Changing a minibinder against a Micromonosporaceae secreted protein

A proline, followed by a run of glycines and a serine, marks one loop of the target, a secreted protein or lipoprotein from Micromonosporaceae. This loop, a helix and nearby strands form the site for a helical minibinder of 94 residues. All structures and effects described here come from computation, and none from experiment.

Target sequence: MRPPDRPPAPAPADRATDERAAEKAALDAYSGYLDASRTAGGRGDPHAPELSRFLADPLLTRVRMAILQAKEHGAMRTGTLKSDPSVTAVSLDSVPATVDIQDCLDATGYRLVYVKDRRVVPGSGGKRYLATATATRYADGRWRISTGAAHQDQPC

Starting binder: SKEKKKEVKKELEFMKELFFQQGNKNFTKFLKEFEKLARKKKKASAKEMKKELKKIYEKIKKEVDEEDEENLEEIFEYLAENVEEAKEVVLESQ

This is the structural model for those sequences.
């Protein structure tokens, strides 16, 4: 006889505490994702271990491919991202649990350069735009960013 | 030179992929309009090509967001500086 696999709903104060913890973990994962992407991209290293620490598929594969494509063309990312994220949804009852994130991401100083001479790839400058992401909690208890999108038609 | 043409070919290919991946329809359109120009004006001098390229640039500039104007100008300047090599790359890539 299998026991029920659904625990009782937590008390209201416990839920608020759980949601606050999830929001913090999700935002920490988001920060780690941006930093891991920047540093791995700046090294031309699509398999940097910090990527899989903060990212999950499908986003992880997409980011690895972008780094590889730039590396194959002799280019890499340089500069910084300025992030101002906020949580837009918390879904602890879903399987898996998720937190949705919105960010007015300032990528205006984030561009591609050729490795040989540090010349800027023409037209590679970033913009300030709306970015969205989903953090997902995995079986190991870690939150990772599993999806993300740049909405370059939505300046902020 | 052959080395410069190879460099220009790599740059054009990378820009096309980059702008496609970003979903930047206006930059993609600019590159396509340059390709059309190169095929229509195979014997044009560098001076004539630059003149026509500037007309395309000014048209696309009206369609881009203010935040993209500087990036578009960089693309235009690259193409203008390398216009003979870029034309040859387009004509060879049929």
């Amino acid at each position: 006889m299998r026991p029920p696999d659904r625990p009782p709903a937590p008390a209201p104060a416990d839920r608020a505490t759980d949601e606050r913890a999830a929001e913090k973990a999700a935002l920490d994962a988001y920060s780690g994702y941006l930093d891991a992407s920047r540093t791995a991209g700046g090294r031309g290293d699509p398999h940097a271990p910090e990527l899989s620490r903060f990212l999950a598929d499908p986003l992880l594969t997409r980011v690895r491919m972008a780094i590889l494509q730039a590396k194959e063309h002799g280019a890499m990312r340089t500069g910084t991202l300025k992030s101002d994220p906020s949580v837009t949804a918390v879904s602890l009852d879903s399987v898996p649990a998720t937190v949705d994130i919105q960010d007015c991401l300032d990528a205006t100083g984030y561009r591609l350069v050729y490795v040989k001479d540090r010349r800027v790839v023409p037209g590679s400058g970033g913009k300030r735009y709306l970015a969205t992401a989903t953090a997902t909690r995995y079986a190991d208890g870690r939150w990772r960013i599993s999806t993300g999108a740049a909405h370059q038609d939505q300046p902020c | 030179s052959k080395e410069k043409k190879k460099e220009v070919k790599k740059e054009l290919e990378f820009m096309k992929e980059l702008f496609f991946q970003q979903g930047n329809k206006n930059f993609t359109k600019f590159l396509k309009e340059f390709e059309k120009l190169a095929r229509k004006k195979k014997k044009a001098s560098a001076k004539e090509m630059k003149k026509e390229l500037k007309k395309i640039y000014e048209k696309i500039k009206k369609e881009v967001d203010e935040e993209d104007e500087e990036n578009l100008e960089e693309i235009f300047e690259y193409l203008a500086e390398n216009v003979e090599e870029a034309k040859e790359v387009v004509l060879e890539s049929q």

Each variant is built on, and compared with, the template, meaning the best design so far.

Problem. What does Phe14His do in the binder's first helix?

Solution. Predicted binding is essentially unchanged, and the template stays. Phe14 lies against the target's Ala70, His73, Leu112 and Val121, while the smaller, more polar histidine reaches only His73 and Val121. New hydrogen bonds from binder Glu17 to target Gln69 and His73 may offset the lost packing.

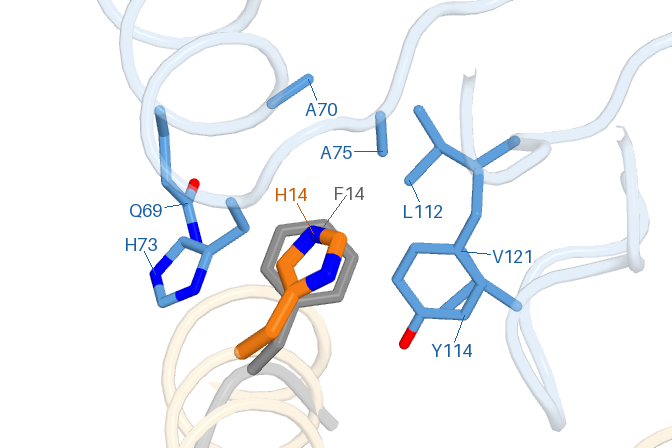
Phe14His near target Ala70, His73, Leu112 and Val121, with the old side chain gray, the new one orange and target residues blue. In every panel, a dashed line is a polar contact in that particular model; a bond that most other predictions lack is treated as absent in the text.

Problem. How does Phe14Lys fare together with Glu74Ile, in the fourth helix?

Solution. The variant is a far poorer predicted binder and is dropped. It cannot be placed reliably on the target, so its contacts are unknown. It gives up the ring at 14 and the side chain at 74 that rests on target Pro122 and hydrogen-bonds to the Gly123 backbone. Either loss could matter.

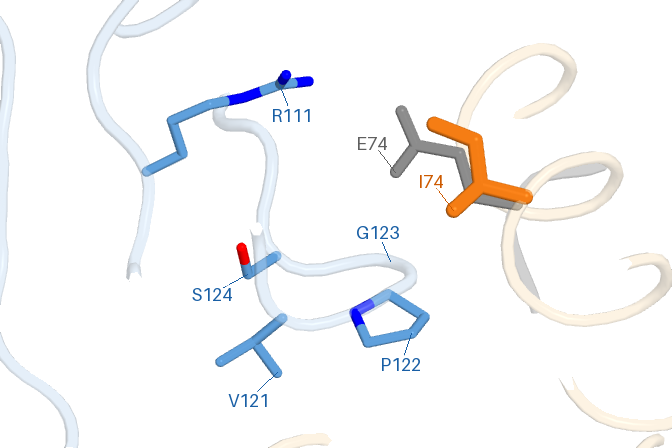
Glu74Ile, laid onto the template's pose, near target Pro122 and Gly123.

Problem. What happens with an acid in the first helix, Phe14Asp?

Solution. The score is about level, so the template stands. Asp14 abandons the phenylalanine's contacts to touch and hydrogen-bond with target Tyr114. Binder Glu11 loses its bond to that tyrosine and binder Asp65 its salt bridge to target Lys127, but binder Lys10 and Glu17 gain bonds to target His73. A rearranged polar network seems to compensate.

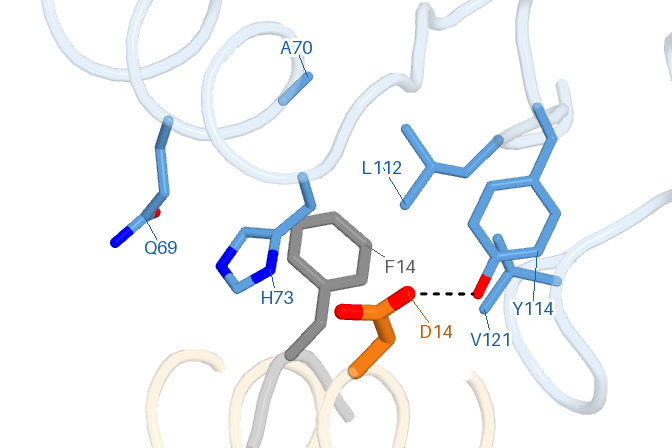
Phe14Asp with target His73, Leu112 and Tyr114.

Problem. What follows from combining Phe14Tyr with Glu67Ile, in the fourth helix?

Solution. The pair is expected to reduce affinity greatly and is not kept. Tyrosine adds a hydroxyl to the ring, and isoleucine removes an acid that lies against the target's positive Lys127. With no dependable model of the complex, the cause remains open.

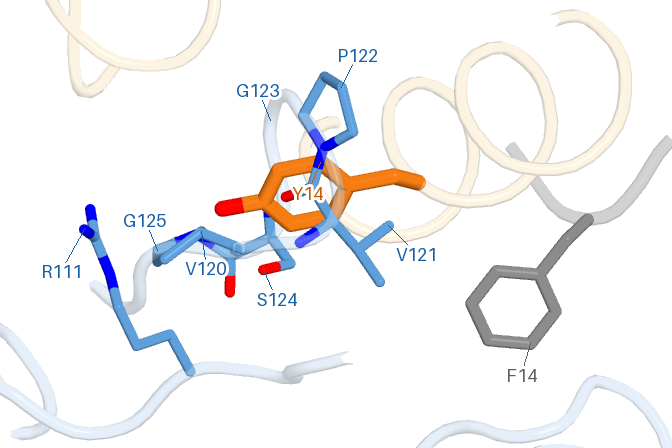
Phe14Tyr, laid onto the template's pose, with target residues including Val121, Pro122 and Gly123.

Problem. How does the binder respond to Phe19Asn in the first helix and Asp65Leu in a loop?

Solution. This variant is inferior by the score, and the template remains. Phe19 covers target Gly123, which asparagine only grazes. Leu65 finds target Pro155 but cannot keep the aspartate's salt bridge to Lys127. Lost packing, lost charge pairing or both may be responsible.

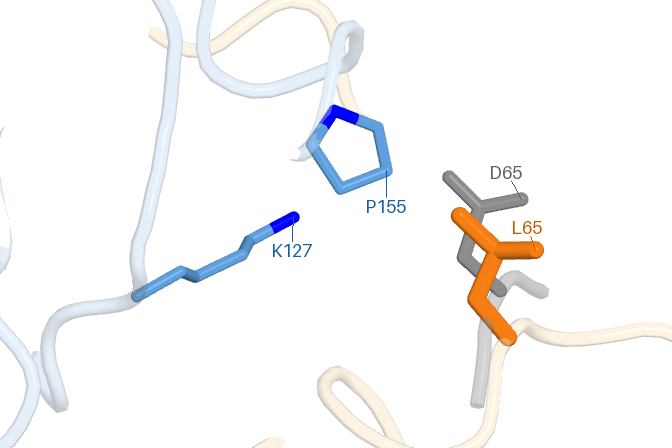
Asp65Leu with target Lys127 and Pro155.

Problem. What is the effect of Met15Tyr in the first helix?

Solution. Predicted affinity falls sharply, and the change is discarded. Both side chains merely brush target Pro122. Elsewhere, binder Phe27 gains contact with target Gly123, while binder Asn71 and Glu74 lose their hydrogen bonds to the backbone of target Gly125 and Gly123. The bulky ring may disturb how the binder meets this loop.

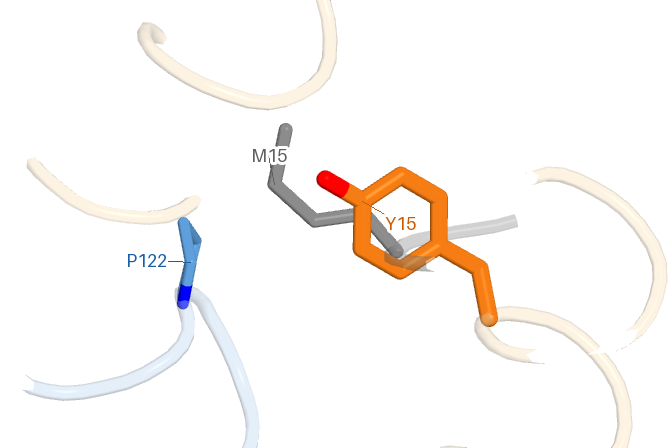
Met15Tyr beside target Pro122.

Problem. How does Asn71Thr, in the fourth helix, compare with the template?

Solution. It is a poorer predicted binder and is set aside. Asn71 touches target Gly123 and Gly125 and hydrogen-bonds to the latter's backbone, whereas threonine keeps only the Gly123 contact. Glycines leave the backbone accessible, and the shorter, branched threonine probably cannot reach it as the amide does. A new bond from binder Gln22 to Gly123 does not make up the difference.

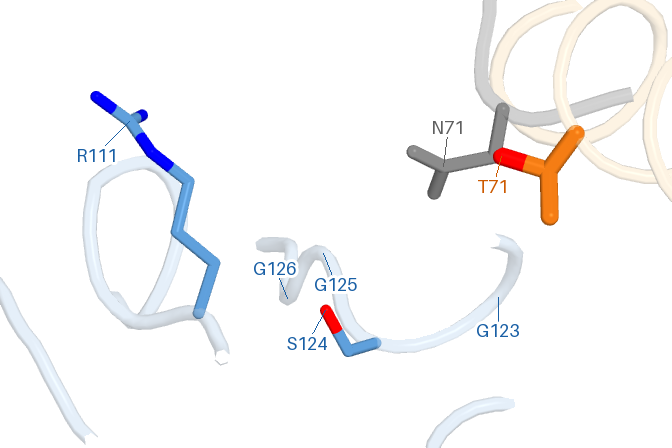
Asn71Thr with target Gly123, Ser124 and Gly125.

Problem. What comes of the neighboring changes Glu74Asp and Ile75Glu?

Solution. Together they are expected to reduce affinity, so neither is retained. Aspartate keeps the charge but is a carbon shorter, and it lacks the glutamate's packing on target Pro122 and bond to Gly123. Glu75 has no lasting target contact where isoleucine lay on Gly123. Both positions lose touch with the loop, and their shares cannot be separated.

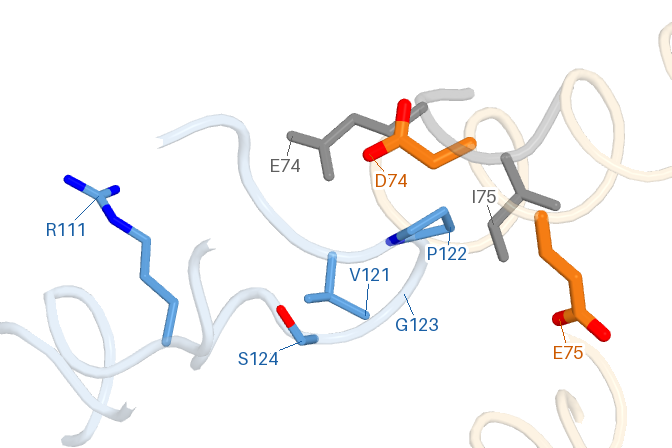
Glu74Asp and Ile75Glu near target Pro122 and Gly123.

Problem. What does Glu11Phe do in the first helix?

Solution. The variant is superior by the score and becomes the template. Glu11 touches and hydrogen-bonds to target Tyr114, whereas the phenylalanine lies against target His73 and Pro122, both rings that suit an aromatic partner. Binder Met15 also gains contact with target Gly123, and binder Lys25 pairs with target Asp153. These gains apparently outweigh lost packing by binder Phe14, Phe19 and Tyr78.

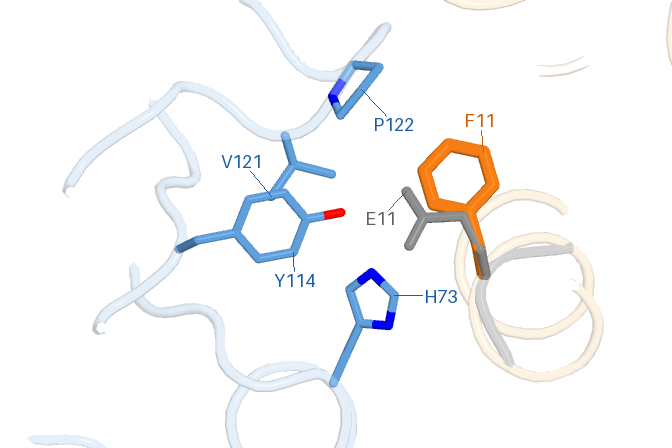
Glu11Phe, with the old binder laid onto the new pose, near target His73, Tyr114 and Pro122.

Problem. With Phe11 in place, what is the result of Phe14Gln?

Solution. Predicted binding weakens, and Phe14 stays. Glutamine retains target His73 and Leu112 but loses Gln69 and Ala70, and the new Met15 and Lys25 contacts of the binder disappear. Since histidine and aspartate are tolerated in the starting design, the cost of losing the ring probably depends on what neighbors can supply.

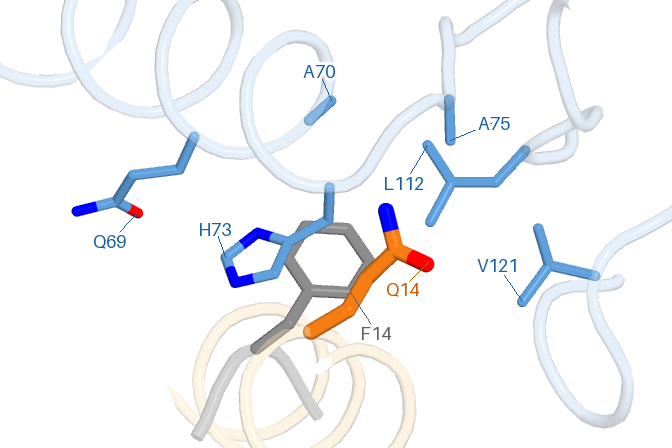
Phe14Gln with target Gln69, Ala70, His73 and Leu112.

Problem. How does Phe14Tyr fare when paired with Glu74Leu?

Solution. The result is far inferior by the score, and both changes are dropped. Tyr14 keeps all the phenylalanine's partners. Leu74 still touches target Pro122 but cannot hydrogen-bond to Gly123, and binder Met15 and Lys25 again lose their contacts. The missing backbone bond is a plausible cause, though the tyrosine cannot be cleared.

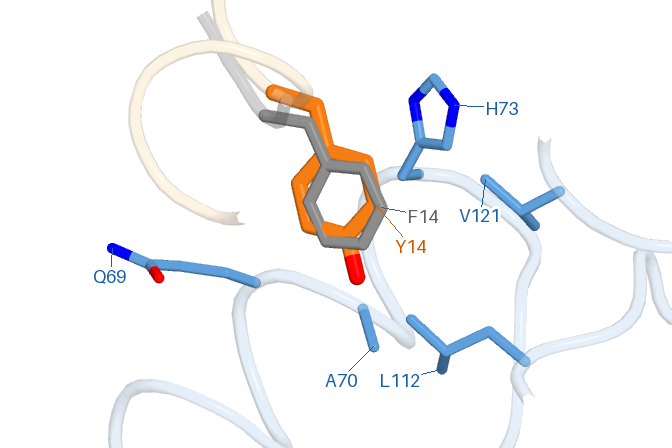
Phe14Tyr with target Gln69, Ala70, His73 and Leu112.

Problem. What does a charge reversal, Asp65Lys, do in the binder's loop?

Solution. A large drop in affinity is predicted, and Asp65 is kept. The salt bridge to target Lys127 gives way to a hydrogen bond with the backbone of target Asp153, which loses its pairing with binder Lys25. As the leucine variant also suggests, this position seems to need a negative charge facing Lys127.

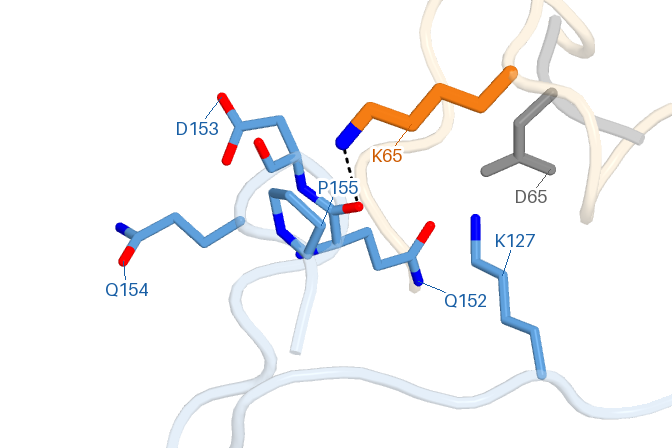
Asp65Lys with target Lys127 and Asp153.

Problem. What is the effect of Phe27Trp in the second helix?

Solution. This is a poorer predicted binder, so the template holds. Phenylalanine just skims target Gly123, and tryptophan makes no consistent target contact. So small a difference in contacts does not explain the decline.

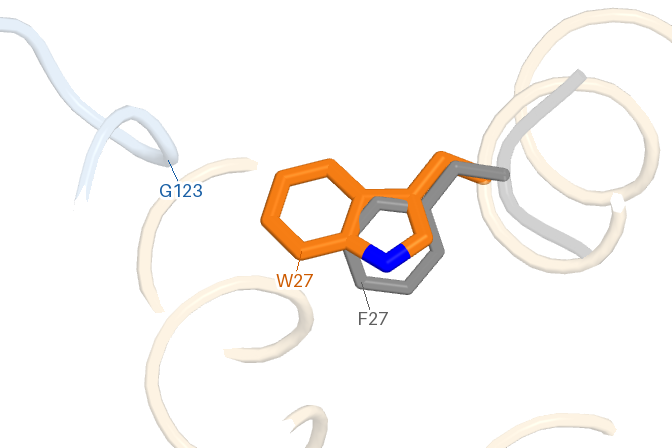
Phe27Trp near target Gly123.

Problem. What happens with Leu18Trp in the first helix?

Solution. The change is expected to enhance affinity and enters the template. Leucine here only grazes target Arg77, Leu112 and Ser124, while tryptophan packs against all three. Its broad ring likely fills space that leucine leaves open, and it suits both arginine and leucine neighbors. Binder Gln22 and Asn24 also engage target Gln152, and binder Gly23 bonds to the backbone of target Asp153, although the Lys25 salt bridge goes.

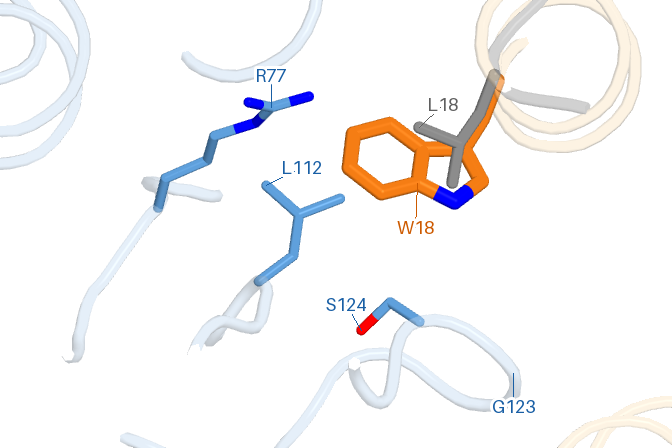
Leu18Trp with target Arg77, Leu112 and Ser124.

Problem. What comes of Phe11Glu, which restores the starting residue, together with Phe27Gln?

Solution. The variant is a better predicted binder and becomes the template. Phe11 by now packs only on target Pro122, whereas Glu11 hydrogen-bonds to target His73 and Tyr114. Gln27 bonds to the backbone of target Gly123, which the ring hardly reached. Binder Trp18 extends onto target Ala66, Gln69 and Ala70, while binder Gln22 gives up its side-chain bond to target Gln152. Neither change alone can take the credit.

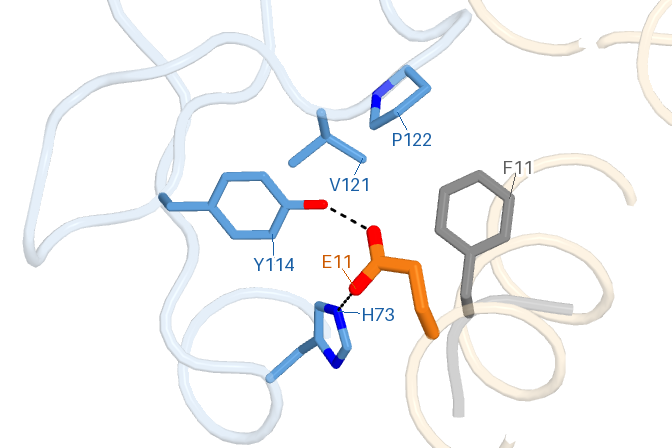
Phe11Glu with target His73, Tyr114 and Pro122.

Problem. How does Glu17Tyr, in the first helix, affect the design?

Solution. It is inferior by the score and is not adopted. Tyrosine packs on and hydrogen-bonds to target Gln69, which glutamate scarcely meets. However, binder Phe14 and Trp18 lose that same residue, and binder Glu11 loses its bond to target His73 while pairing with Arg119. The new ring may compete with contacts that are worth more.

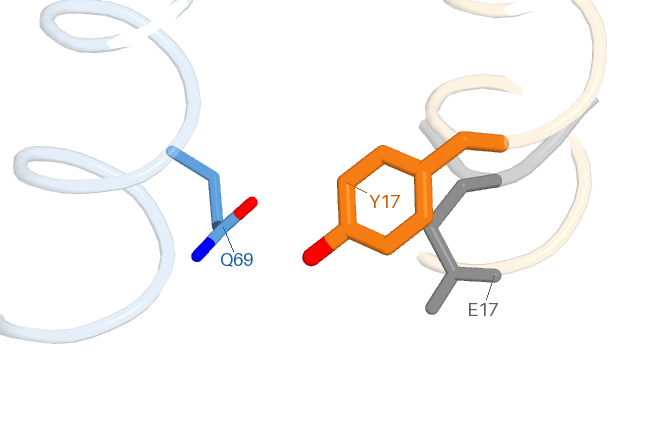
Glu17Tyr beside target Gln69.

The best design carries Leu18Trp and Phe27Gln, with Glu11 restored. It is a far better predicted binder than the start, and its interface is modelled with confidence.

Final binder: SKEKKKEVKKELEFMKEWFFQQGNKNQTKFLKEFEKLARKKKKASAKEMKKELKKIYEKIKKEVDEEDEENLEEIFEYLAENVEEAKEVVLESQ

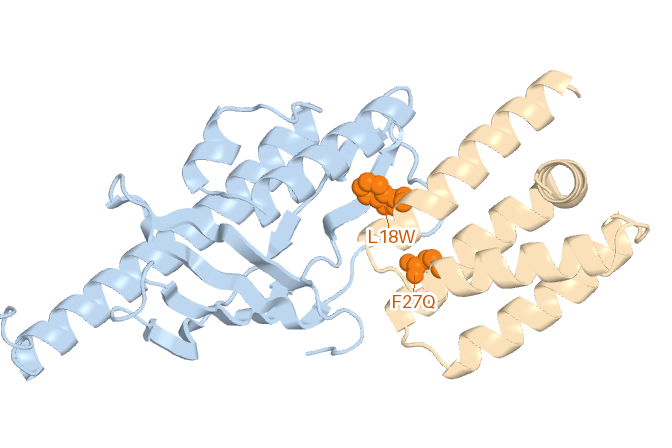
The final complex, with the target pale blue, the binder pale orange and side chains that differ from the start as orange spheres.

The predictions favor a large aromatic at binder position 18, covering the target's helix, Arg77 and Leu112. Phenylalanine serves well beside it at 14, though some polar replacements are tolerated in the starting design. Position 11 depends on its setting: phenylalanine is preferred at first, while glutamate, bonded to target His73 and Tyr114, accompanies Trp18 and Gln27.

Along the target's glycine-rich loop, the favored designs offer polar side chains long enough to reach the backbone, namely Asn71, Glu74 and probably Gln27, with packing from binder Met15, Phe19, Ile75 and Tyr78. Facing target Lys127 they keep the acids Asp65, Glu67 and Asp68. The predictions argue against lysine at 65, threonine at 71, tyrosine at 15 or 17 and tryptophan at 27. Replacing Glu74 also looks unwise, although that evidence comes only from paired changes.